Engineer: The target is the chitin-binding type-4 domain of CbpD, a chitin-binding protein from Pseudomonas aeruginosa.

Target sequence: HGSMETPPSRVYGCFLEGPENPKSAACKAAVAAGGTQALYDWNGVNQGNANGNHQAVVPDGQLCGAGKALFKGLNLARSDWPSTAIAPDASGNFQFVYKASAPHATRYFDFYITKDGYNPEKPLAWSDLEPAPFCSITSVKLENGTYRMNCPLPQGKTGKHVIYNVWQRSDSPEAFYACIDVS

Starting minibinder: MTRMERLFEEVSSLLKAGREQEAKELLEREFKSPVDAKFVSFLAGKKDILEAYATFSNYYDYTSRLMR

Analyst: All structures and binding outcomes here are computed estimates, and none has been measured.

Engineer: What does Y to F at binder position 59 do?

Analyst: It makes the design slightly more likely to bind, by the model, and this variant becomes the parent. Either ring, on helix 4, rests against target Y40, so the hydroxyl appears dispensable.

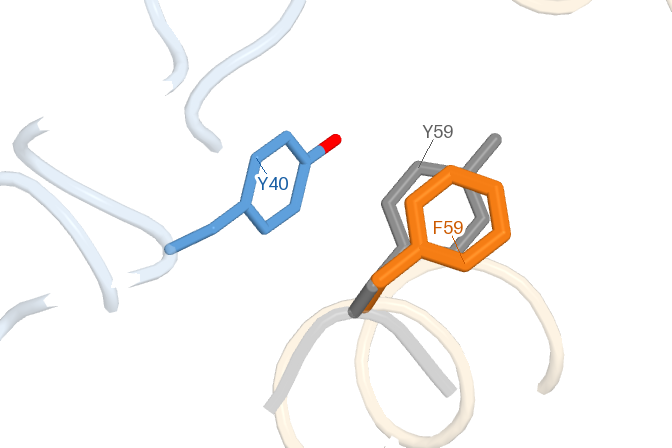
Y to F at position 59 beside target Y40, with the old side chain gray, the new one orange and target residues blue. These views use one predicted model apiece and draw its polar contacts as dashes; the text goes by what most predictions agree on, which may be fewer bonds.

Engineer: What about K to W at position 38 with F to L at 59?

Analyst: Binding is far less likely, by the model, so the parent stays. Binder K38, on helix 3, has a backbone hydrogen bond to target Q37, and F59 meets target Y40. The variant cannot be placed reliably, and the two effects cannot be separated.

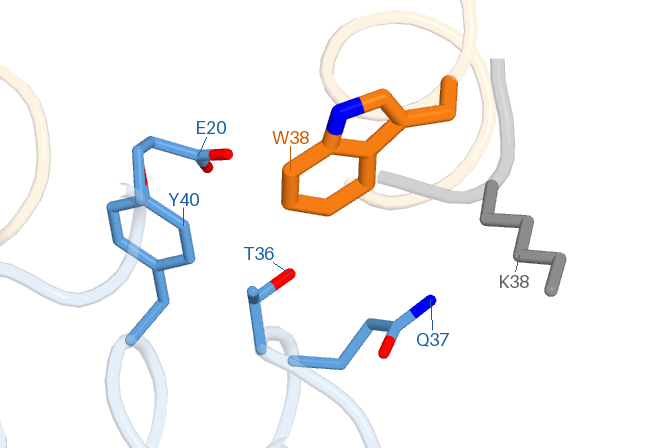
K to W at position 38, with target E20, T36, Q37 and Y40.

Engineer: And F to Y at position 42 with N to Y at 58?

Analyst: The model rates this far less likely to bind, and its placement is uncertain. In the parent, F42 lies against target Q37, D41 and L70, while N58 nestles by target F15 and hydrogen-bonds to W42 and the Y40 backbone. Tyrosine may be too large at 58, though the added hydroxyl at 42 could also matter.

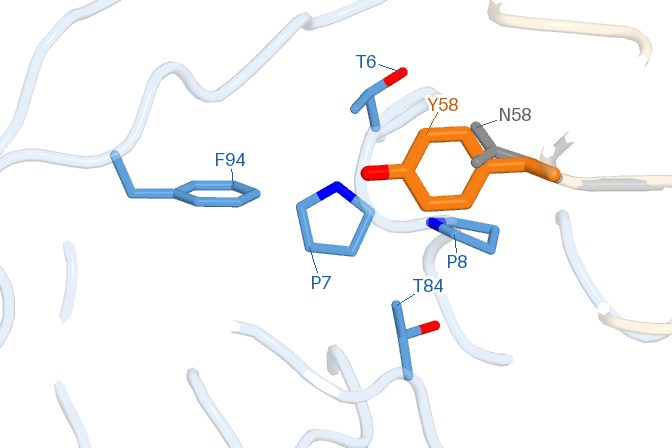
N to Y at position 58, with the parent overlaid on the new pose near target T6, P7, P8, T84 and F94.

Engineer: How about A to R at position 44, F to V at 59 and Y to F at 60?

Analyst: Predicted binding is about as likely as before, and the parent is kept. Positions 44 and 60 make no steady contact either way, and V59 still reaches target Y40, suggesting a ring is optional there. Binder K38 gains a salt bridge to target E20 and a hydrogen bond to T36, perhaps offsetting packing lost by binder F42 and N58.

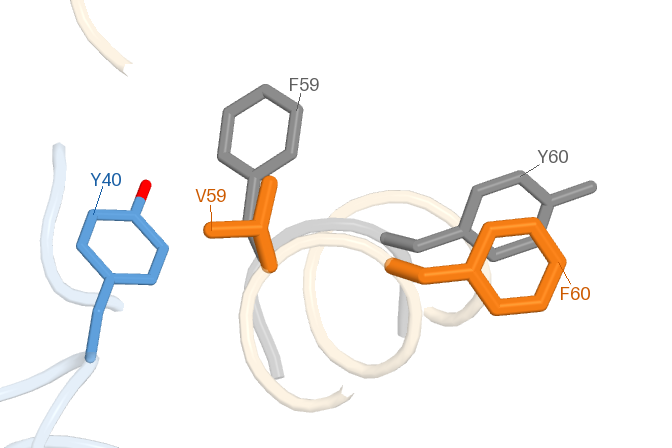
F to V at position 59 and Y to F at 60, with target Y40.

Engineer: What comes of K to N at position 38 and T to K at 55?

Analyst: That pair is far less likely to bind, by the model, with no dependable arrangement on the target. The parent's T55 hydrogen-bonds to target D41. Lysine complements that charge but may be too long for the space, although the trial does not isolate it.

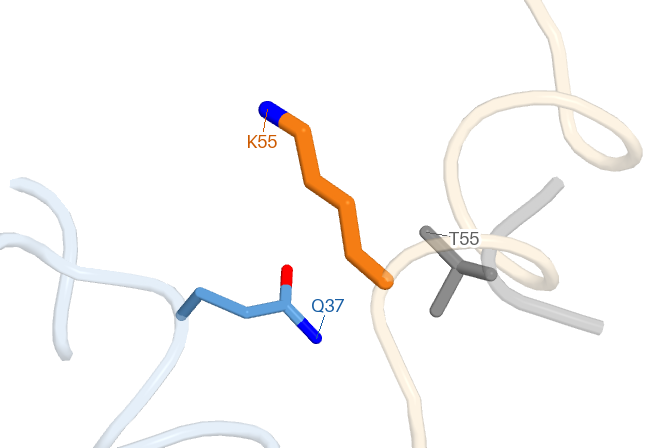
T to K at position 55, with the parent overlaid on the new pose near target Q37.

Engineer: And F to Y at position 39 with F to M at 59?

Analyst: By the model, binding becomes less likely. Both of these phenylalanines in the parent touch target Y40. An extra hydroxyl or a more flexible chain might disturb that packing, but the new contacts are too uncertain to tell.

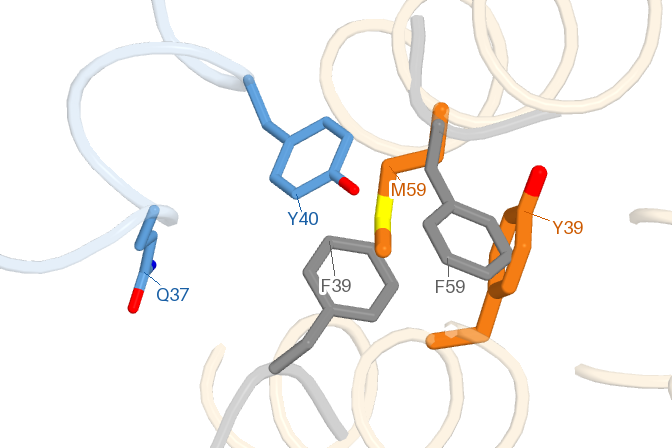
F to M at position 59 and F to Y at 39, with target Q37 and Y40.

Engineer: What about K to Y at position 46, F to L at 59 and Y to L at 62?

Analyst: The design is far less likely to bind, by the model, and has no settled placement. Loop residue K46 gives up the charge that pairs with target D41. Also gone are the F59 ring and the Y62 ring, which covers target F15, G18, P19, E20 and Y40. Any of these losses could contribute.

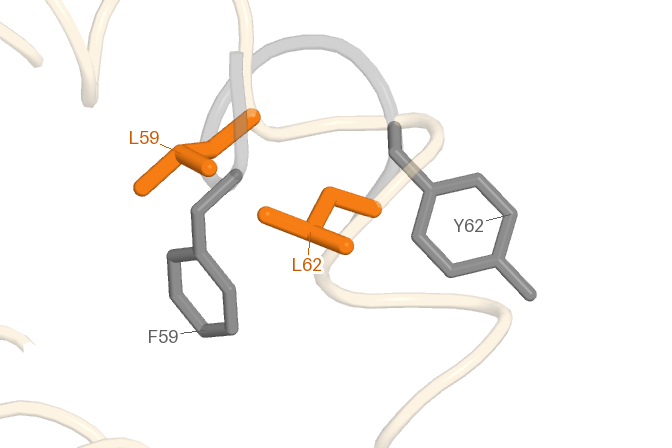
Y to L at position 62 and F to L at 59, with the parent overlaid on the new pose.

Engineer: How do E to H at position 51, T to F at 55 and N to T at 58 fare?

Analyst: They leave binding far less likely, by the model, with no trustworthy structure for the complex. Binder E51 only grazes target H1, so disrupting the hydrogen bonds of binder T55 and N58 seems the more plausible cause.

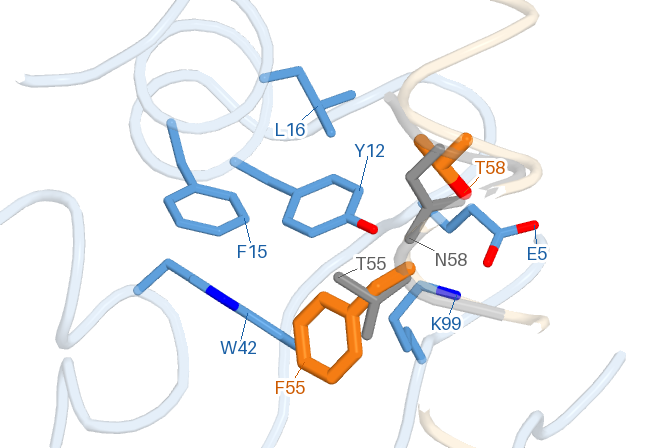
N to T at position 58 and T to F at 55, with the parent overlaid on the new pose near target E5, Y12, F15, L16, W42 and K99.

Engineer: And E to D at position 51, A to L at 54 and R to Q at 68?

Analyst: This variant is far more likely to bind, by the model, and becomes the parent. D51 hydrogen-bonds to target H1, which glutamate merely brushes. Where A54 hardly reaches target N43, L54 fits against target H1, N43 and S101, plausibly filling a gap. Loop position 68 has no steady contact either way, so the helix 4 replacements are the likelier contributors.

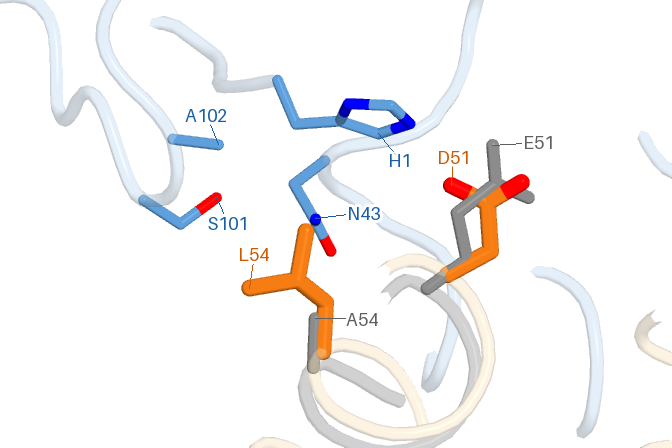
A to L at position 54 and E to D at 51, with target H1, N43, S101 and A102.

Engineer: What does N to W at position 58 do alone?

Analyst: The model makes it far less likely to bind and cannot place it with confidence. In this parent, N58 hydrogen-bonds to target N43 as well as W42 and the Y40 backbone. A bulky indole probably cannot fit there or reproduce the small amide's bonds.

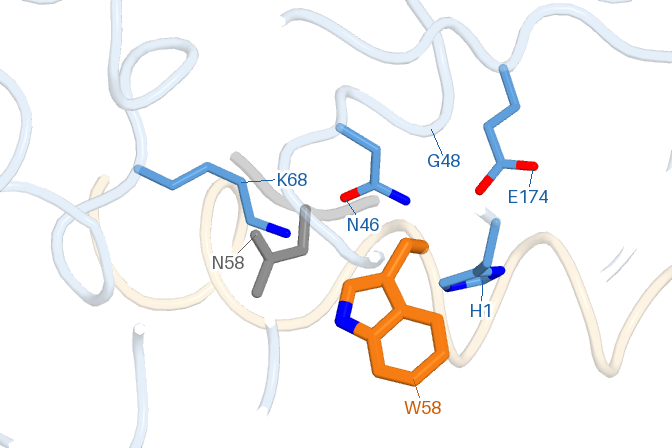
N to W at position 58, with the parent overlaid on the new pose near target H1, N46, G48, K68 and E174.

Engineer: How about A to P at position 37, S to A at 41 and T to R at 63?

Analyst: Binding is far less likely, by the model, and the pose is unresolved. None of these parent residues touches the target steadily, so contacts do not explain it. Proline might distort helix 3, which carries F39 and F42.

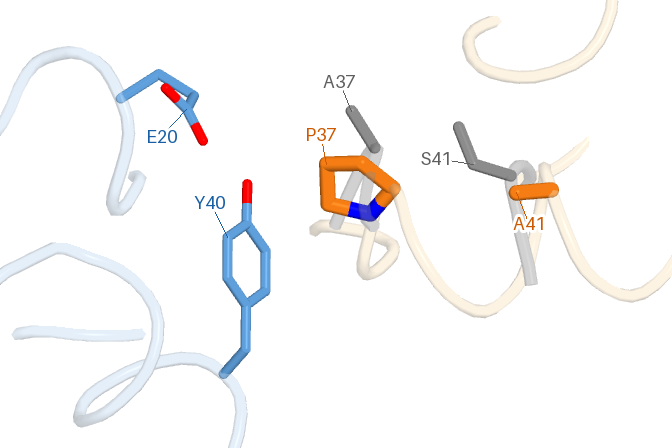
A to P at position 37 and S to A at 41, with the parent overlaid on the new pose near target E20 and Y40.

Engineer: And F to I at position 39 with N to E at 58?

Analyst: This too is far less likely to bind, by the model, with no reliable placement. Isoleucine removes a ring from beside target Y40, while glutamate is longer than asparagine, charged, and lacks its hydrogen-bond donor. Either could be responsible.

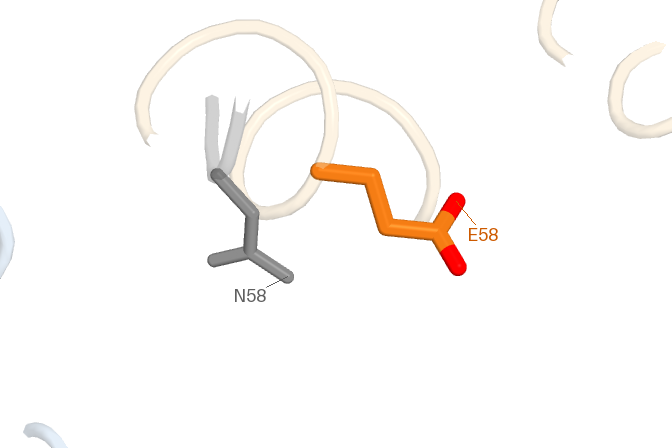
N to E at position 58, with the parent overlaid on the new pose.

Engineer: What happens with F to Q at position 42?

Analyst: The design is less likely to bind, by the model. Q42 keeps contact with target Q37 but loses D41 and L70, suggesting that this patch prefers a broad nonpolar ring. Elsewhere, binder D51 and N58 lose their hydrogen bonds to target H1 and N43, respectively, and binder D36 approaches the like-charged target E20.

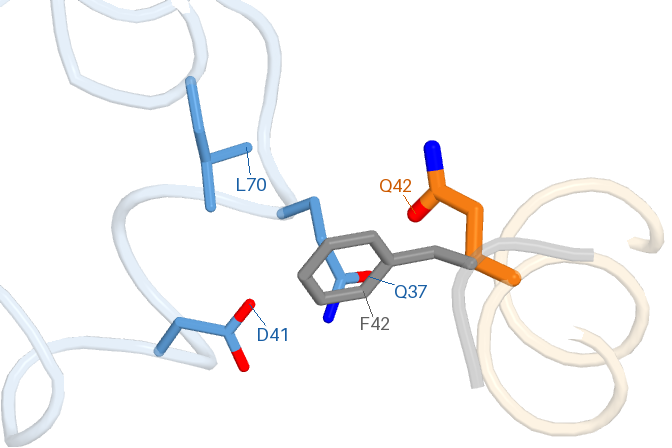
F to Q at position 42, with target Q37, D41 and L70.

Engineer: And T to V at position 55 with T to R at 63?

Analyst: Together they make binding far more likely, by the model, and both are kept. Valine, similar in size to threonine, trades the hydrogen bond to target D41 for packing against it. Position 63, previously without steady contact, forms a salt bridge with target E20, while binder Y62 loses touch with target F15. Neither replacement can be credited alone.

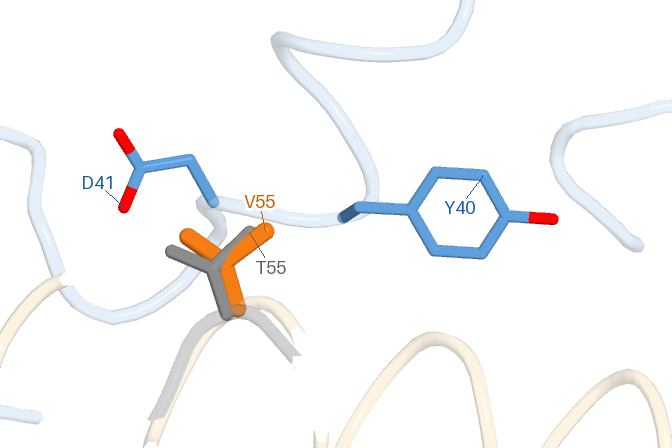
T to V at position 55, with target Y40 and D41.

Engineer: Which design ranks highest overall?

Analyst: That last variant, which is far more likely to bind than the start, by the model, and has a confidently predicted interface. It carries D51, L54, V55, F59, R63 and Q68.

Its sequence is: MTRMERLFEEVSSLLKAGREQEAKELLEREFKSPVDAKFVSFLAGKKDILDAYLVFSNFYDYRSRLMQ

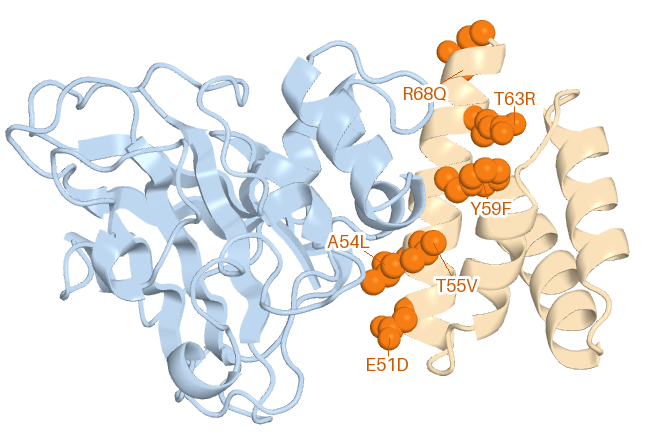
The whole complex, with the target pale blue, the binder pale orange and side chains that differ from the start as orange spheres.

Engineer: What does this target want from a binder?

Analyst: The predictions favor a small amide, N58, hydrogen-bonded to target W42, N43 and the Y40 backbone. Around it they favor binder rings: F39, F59 and Y62 against target Y40, and F42 across target Q37, D41 and L70. Valine also appears tolerable at 59.

The favored design adds nonpolar L54 by target N43 and compact V55 by target D41. Its short acidic D51 bonds to target H1, and its positive K46 and R63 pair with target D41 and E20, though none of these is tested singly.

The clearest things to avoid are tryptophan at 58 and glutamine at 42. On the weaker evidence of combined replacements, the predictions also disfavor other departures from N58, large side chains at 55 and proline at 37.